# Shaping a minibinder against a PadR family regulator

Our target is a PadR family transcriptional regulator from Thermoplasmata: MKSMLKMFILKHLSSKPMSGYDIMKEWEQILGYKPSAGAVYPTLKGLENDGFIKGVKKGRKTLYHLTPKGKNFIEEIIKIKQEFYEKMHSHILATAEIFNDRDLKMFCKREGMFKKYPLLLKIILKLEEIEEEKVRAILKKIYEELKKCKGLRKCKGKL

We start from this 92-residue minibinder: DDDDDDSFILVFELEQIMRKIVEAYFQLRIRRVLDDGGDDDMFERIYRARDFFLKEISDIVEEHHGNLDDLVDALLRLFVRIAVELADDDRR

The predicted pose of the binder on its target:
Amino acid sequence: MKSMLKMFILKHLSSKPMSGYDIMKEWEQILGYKPSAGAVYPTLKGLENDGFIKGVKKGRKTLYHLTPKGKNFIEEIIKIKQEFYEKMHSHILATAEIFNDRDLKMFCKREGMFKKYPLLLKIILKLEEIEEEKVRAILKKIYEELKKCKGLRKCKGKL
Amino acid sequence: DDDDDDSFILVFELEQIMRKIVEAYFQLRIRRVLDDGGDDDMFERIYRARDFFLKEISDIVEEHHGNLDDLVDALLRLFVRIAVELADDDRR
């Protein structure tokens, strides 16, 4: 809860200034349960004392903003997370080849395709909601359109 | 002994990434068993393995949160252990 709440606050403040009430409301909307005010406000105070955020009074409420330190911290976390994800993906690819594991190979292809084409995941989820005969008709149409495409992707390296 | 908020938040974020990856892989595995006509015993074993490895992530974080390089290395090696465990099941 502690680290999750800190990161939630910092991530949402990177988009716009928010009050403690706005943060609790957003938490409930996304996670489906209400955080304790007894956890949220001390966390906001801790983040402000550490210099990551700054509260500015606006009428009856306090709006919190990221400081330059808070913005830099979020940017560093994003970089490190991206580096970790890239290392993990390379490691999973290597493992899939060493063990010739078809499920790992499919996992790597799926994760790479979804990251490159986010619409693909939305399409798959939508297809799960409709009748199988309609799915098959849609997939047939998609495949016929793909067959019309001529630019085959080249695979660099040894084959 | 790492009470630095910066280190603690990063450790949490890496843990969440690892959990999402492991859950996504096991979900793919479950769907393949469904397609191949697996029974309740096969599903129970896969869910039990998933829960075991999700707990291993927590144990790795608790042990290695004080050194980022050690934490990253342990999380990377965990995925090899998952692949080996599931490959052994397929050989039966």

The site is a long, mostly helical surface. The binder's first helix runs from the target's Asp50 and Phe52, past Phe84 and Met88, to Arg102 and Asp103. Its third helix covers the target from Phe84 to Phe99. Every structure and outcome we discuss is computed rather than measured.

Each variant mutates the running best, our leading binder at that point, and its mutations carry forward only if it improves the prediction.

## 1. Aspartate 36 to glutamate, valine 72 to isoleucine

Carrying these mutations, the design is predicted to bind more strongly than the start. Glu36 keeps the salt bridge to target Arg102, and Ile72 stays against target Phe84. Each adds a carbon, so either may reach its partner more comfortably. Both carry forward.

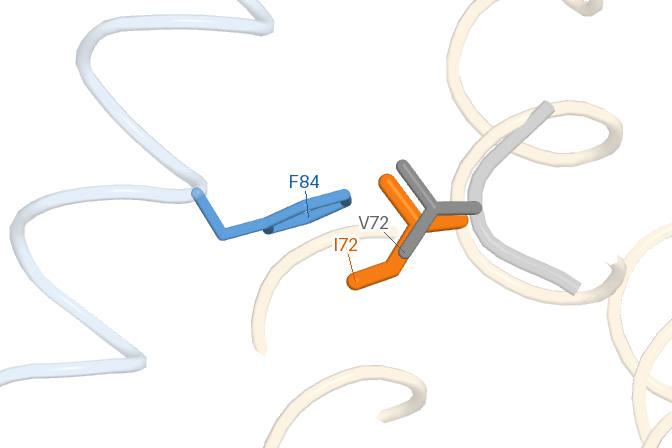
Valine 72 to isoleucine beside target Phe84, with the old side chain gray, the new one orange and the target blue. These views use one predicted model apiece and draw its polar contacts as dashes; only those that persist from model to model count as bonds in the text.

## 2. Aspartate 5 to asparagine, leucine 10 to alanine, valine 80 to isoleucine

With the running best as our baseline, predicted affinity stays about level. Asn5 trades a salt bridge with target Lys6 and likely repulsion from target Asp50 for hydrogen bonds to both. Ala10 largely withdraws from the target's Ile77 and Ile80, while binder position 80 shifts from target Phe99 to His91. Gains and losses may cancel.

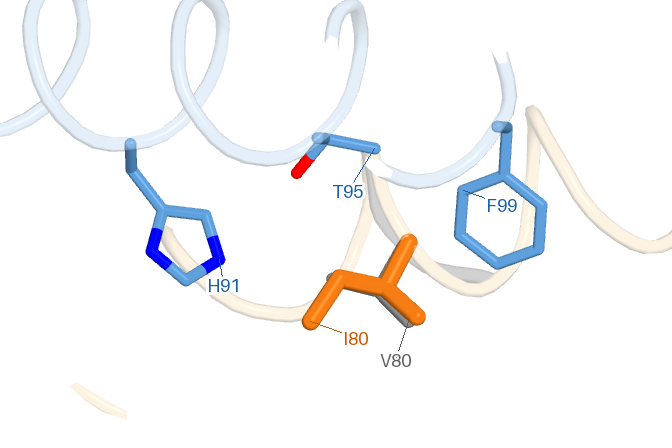
Valine 80 to isoleucine, with target His91, Thr95 and Phe99.

## 3. Glutamate 44 to aspartate, arginine 81 to lysine

This pair is predicted to be about neutral for binding. The positions lie on the binder's second and third helices, both keep their charge, and neither steadily contacts the target before or after.

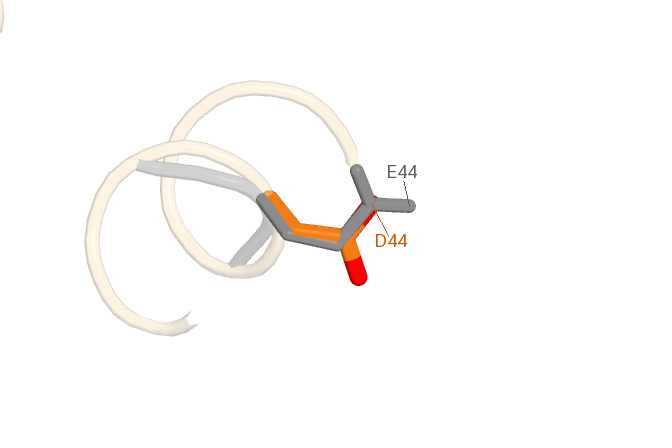
Glutamate 44 to aspartate, with no target residue near enough to draw.

## 4. Isoleucine 21 to serine, leucine 76 to tyrosine

With these mutations, the modelled complex appears far less stable than the running best. Ile21 ordinarily meets target Tyr85, Met88 and Phe107, and Leu76 meets target Lys87, Met88 and His91. The variant cannot be placed reliably, so we can only infer that serine is too polar, tyrosine too bulky, or both.

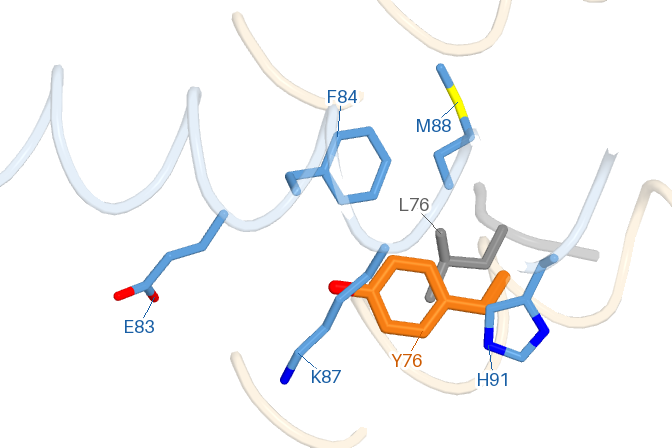
Leucine 76 to tyrosine, with target Phe84, Lys87, Met88 and His91.

## 5. Aspartate 2 to isoleucine, leucine 14 to glycine

Carrying this pair, the design is expected to be a much weaker binder, and its position on the target becomes uncertain. In the running best, Asp2 has no steady partner, while Leu14 rests on target Phe84. Glycine removes that side chain and tends to loosen helices, a plausible cause that we cannot separate from the other mutation.

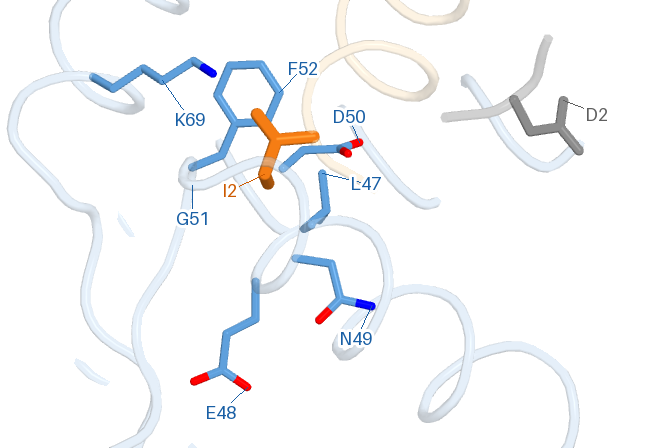
Aspartate 2 to isoleucine, laid onto the earlier design's pose near target Asp50, Phe52 and Lys69.

## 6. Aspartate 3 to glutamate, phenylalanine 79 to leucine

Against the running best, these mutations sharply lower predicted affinity. Position 3 makes no lasting contact either way. Leu79 still meets target Met88 and Ile92 but loses Leu104, and the binder's Val80 and Ala83 come off target Phe99. The ring may help seat this end of the third helix.

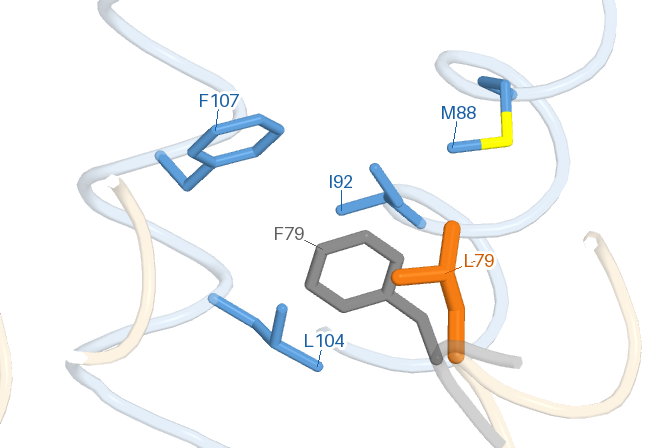
Phenylalanine 79 to leucine, with target Met88, Ile92, Leu104 and Phe107.

## 7. Phenylalanine 8 to glutamate, valine 84 to alanine

Together these are predicted to favor binding. Position 8 only grazes target Ser3 in either form, Ala84 stays on target Phe99, and binder Leu28 gains contact with target Asp103. Glutamate may suit the interface's edge better than an underused ring, though the contacts offer little explanation. We keep both.

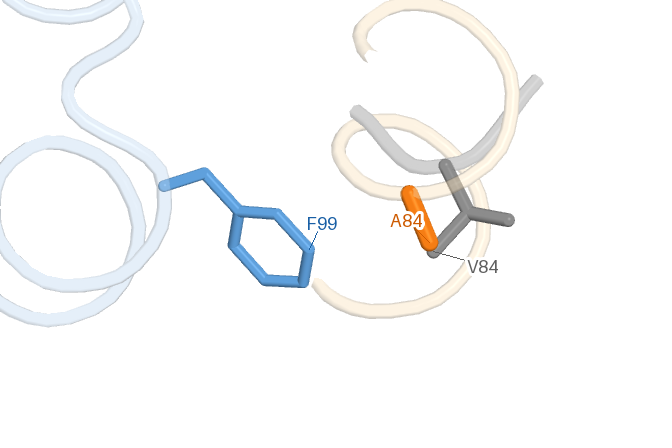
Valine 84 to alanine, beside target Phe99.

## 8. Isoleucine 21 to alanine, arginine 32 to methionine, alanine 84 to leucine

With all three, the modelled complex appears about as stable as the running best. Ala21 keeps target Met88 but loses Tyr85 and Phe107. Met32 gives up a salt bridge to target Asp103 while removing a positive charge beside target Arg102, perhaps an even trade. Leu84 remains on target Phe99.

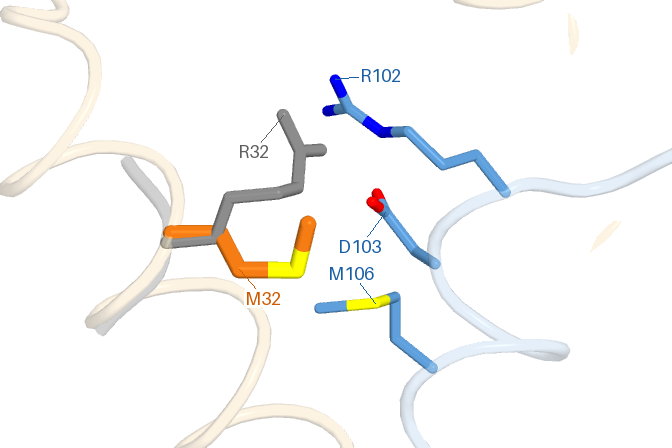
Arginine 32 to methionine, with target Arg102, Asp103 and Met106.

## 9. Leucine 28 to lysine, glutamate 36 to glycine

Carrying these mutations, the design is predicted to bind far more weakly, and no dependable arrangement emerges. Leu28 normally lies against target Asp103, Met106, Phe107 and Arg110, where lysine could bury a charge near another positive group. Gly36 cannot form the salt bridge to target Arg102. Either could be responsible.

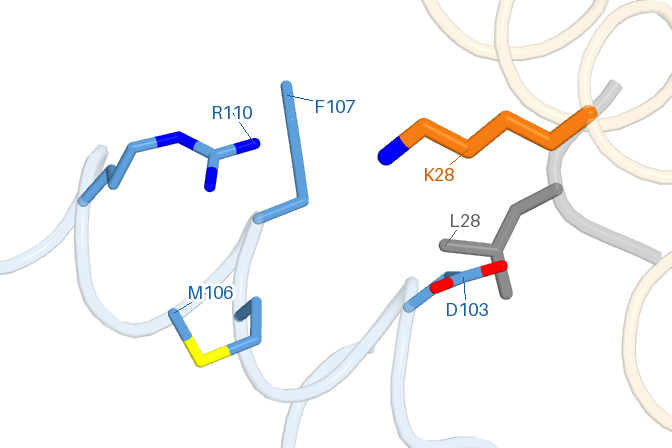
Leucine 28 to lysine, with target Asp103, Met106, Phe107 and Arg110.

## 10. Glutamate 36 to phenylalanine, phenylalanine 79 to tyrosine

Relative to the running best, predicted affinity falls steeply. The binder's placement is again uncertain, so we reason from the old contacts. Phe36 has no charge to offer target Arg102, and Tyr79 could push a hydroxyl among the target's nonpolar Met88, Ile92 and Leu104.

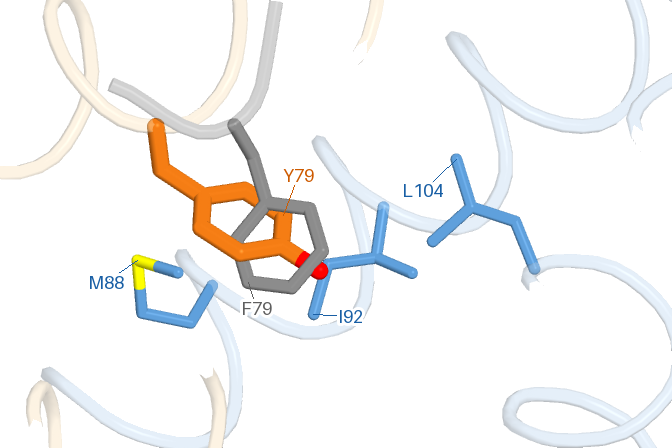
Phenylalanine 79 to tyrosine, with target Met88, Ile92 and Leu104.

## 11. Aspartate 2 to serine, aspartate 5 to threonine, aspartate 6 to arginine

This set is predicted to be highly favorable for binding. Where Asp2 only brushes target Asp50, Ser2 hydrogen bonds to Asp50 and Lys69. Thr5 loses the salt bridge to target Lys6 but replaces a like-charge encounter with Asp50 by a hydrogen bond. Both new residues rest on target Phe52.

Arg6 stays against target Phe73 and adds a salt bridge to target Glu76. The helix tip now seems to complement the target's acidic groups, although no single mutation can take the credit. All three carry forward.

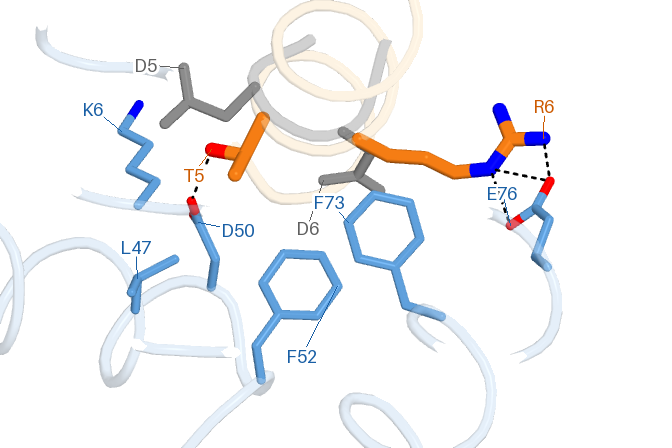
Aspartate 5 to threonine and aspartate 6 to arginine, with target Lys6, Asp50, Phe52, Phe73 and Glu76.

## 12. Phenylalanine 12 to tyrosine, methionine 18 to phenylalanine

With this pair, the modelled complex appears more stable than the running best. Tyr12 keeps the contacts with target Ser3 and Met4. Phe18 retains target Met88 and also reaches Phe84, so its ring may fill the hydrophobic center better, though contacts also shift elsewhere. We keep both.

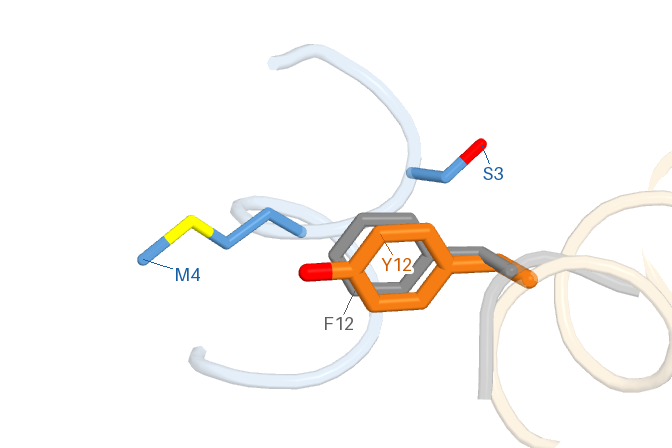
Phenylalanine 12 to tyrosine, beside target Ser3 and Met4.

## 13. Arginine 29 to lysine, phenylalanine 79 to leucine

Carrying these two, the design is expected to be a weaker binder. Lys29 preserves the salt bridges to target Asp101 and Asp103. Leu79, however, loses target His91, Thr95 and Leu104, and binder Tyr25 loses its hydrogen bond to target Asp101. Thinner packing at position 79 is a likely contributor.

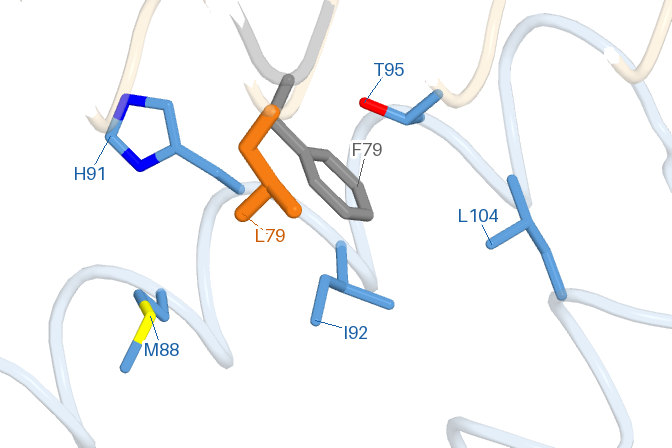
Phenylalanine 79 to leucine, with target Met88, His91, Ile92, Thr95 and Leu104.

## 14. Isoleucine 9 to leucine, arginine 29 to lysine, leucine 75 to phenylalanine

These mutations keep predicted affinity near that of the running best. Leu9 holds target Lys6, Met7 and Phe73 and adds Ser3. Lys29 again keeps its salt bridges, and Phe75, like the leucine, only skims target Phe84. Each seems to do much the same job as its predecessor.

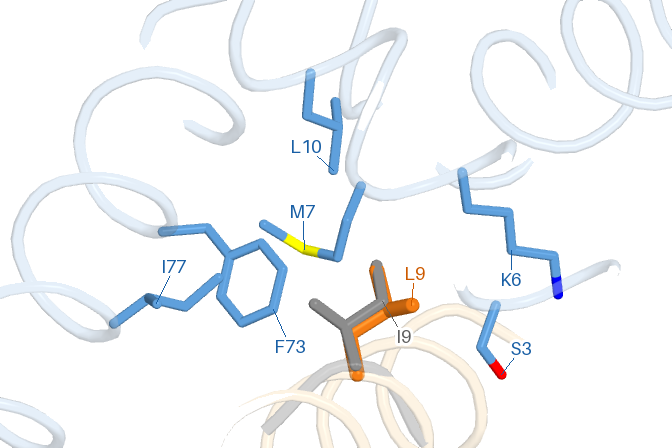
Isoleucine 9 to leucine, with target Ser3, Lys6, Met7 and Phe73.

## 15. Isoleucine 9 to leucine, phenylalanine 79 to leucine

This combination is predicted to be unfavorable for binding. Leu9 makes the contacts we just saw tolerated, while Leu79 again loses target His91, Thr95 and Leu104. Leucine at 79 now accompanies a decline with three different partner mutations, which points to the missing ring.

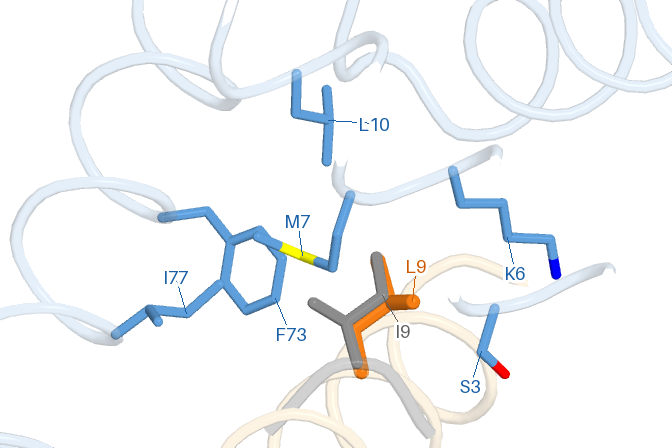
Isoleucine 9 to leucine, near target Lys6, Met7, Leu10, Phe73 and Ile77.

## 16. Leucine 75 to phenylalanine, aspartate 88 to alanine

With these mutations, the modelled complex appears roughly as stable as the running best. Phe75 this time settles against target Phe84, and position 88 still has no steady partner. Binder Arg29 loses its salt bridge to target Asp101, which may offset the added packing.

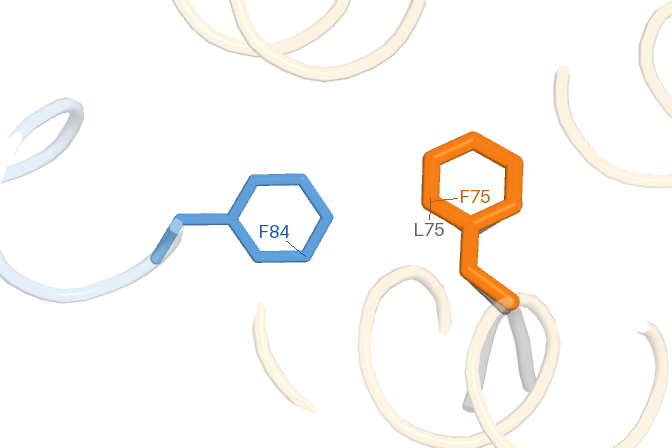
Leucine 75 to phenylalanine, beside target Phe84.

## 17. Valine 80 to isoleucine, alanine 83 to valine

Carrying this pair, the design is predicted to bind much like the running best. Both positions keep target Phe99. The binder's Ile80 adds target His91, and Val83 adds target Thr95, Asp101 and Leu104. The contacts do not explain why this wider coverage brings no clear gain.

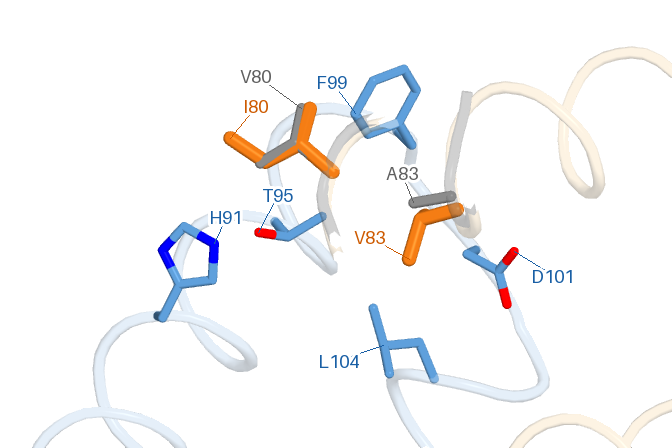
Alanine 83 to valine and valine 80 to isoleucine, with target His91, Thr95, Phe99, Asp101 and Leu104.

## 18. Tyrosine 12 to serine, isoleucine 17 to leucine

With the running best as our baseline, these mutations lower predicted affinity. Ser12 loses target Met4 and scarcely reaches Ser3, whereas Leu17 keeps target Lys81, Phe84 and Tyr85. Losing the ring may explain the drop, but the binder's third helix also sheds contacts with target His91 and Phe99.

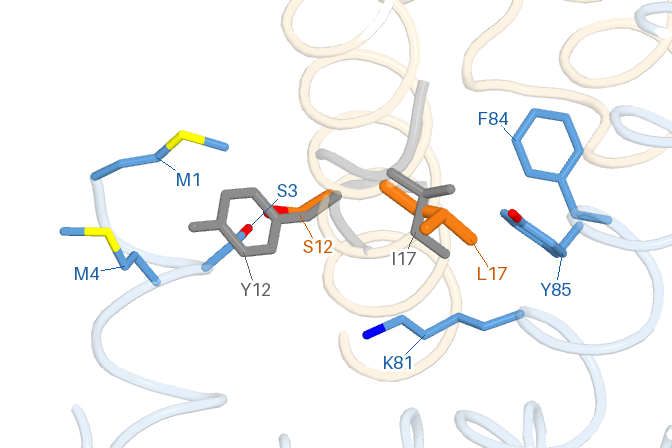
Isoleucine 17 to leucine and tyrosine 12 to serine, with target Ser3, Met4, Lys81, Phe84 and Tyr85.

## What this target wants

The overall best is variant 12, which also carries the mutations of variants 1, 7 and 11. It has a confidently modelled interface and is predicted to bind far better than the start.

Here is its sequence: DSDDTRSEILVYELEQIFRKIVEAYFQLRIRRVLDEGGDDDMFERIYRARDFFLKEISDIVEEHHGNLDDLIDALLRLFVRIAAELADDDRR

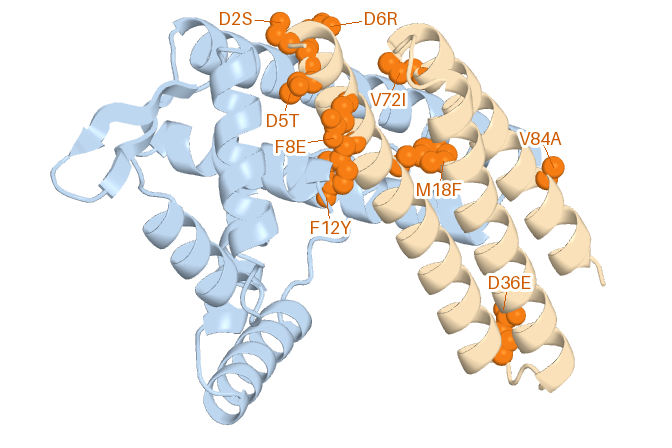
The whole final complex, with the target pale blue, the binder pale orange and side chains that differ from the start as orange spheres.

The predictions favor a hydrophobic center, with the binder's Leu14, Ile17, Phe18, Ile21, Ile72 and Leu76 covering the target helix from Phe84 to His91. The best-supported preference is phenylalanine at binder position 79, reaching from target Met88 to Leu104. Small nonpolar residues at binder positions 80, 83 and 84 suffice against target Phe99.

Toward the ends, the predictions favor polar complementarity. The binder's Ser2 and Thr5 offer hydrogen bonds to target Asp50, and Arg6 pairs with target Glu76. Nearby, an aromatic residue at binder position 12 covers target Ser3 and Met4. At the far end, a positive residue at binder position 29 meets target Asp101 and Asp103, while Glu36 meets target Arg102.

Because the mutations come in groups, our cautions remain inferences. The predictions argue against an acidic cluster facing target Asp50, and against leucine or tyrosine at binder position 79. They also cast doubt on glycine at 14, serine at 12 or 21, lysine at 28, tyrosine at 76 and loss of the acid at 36.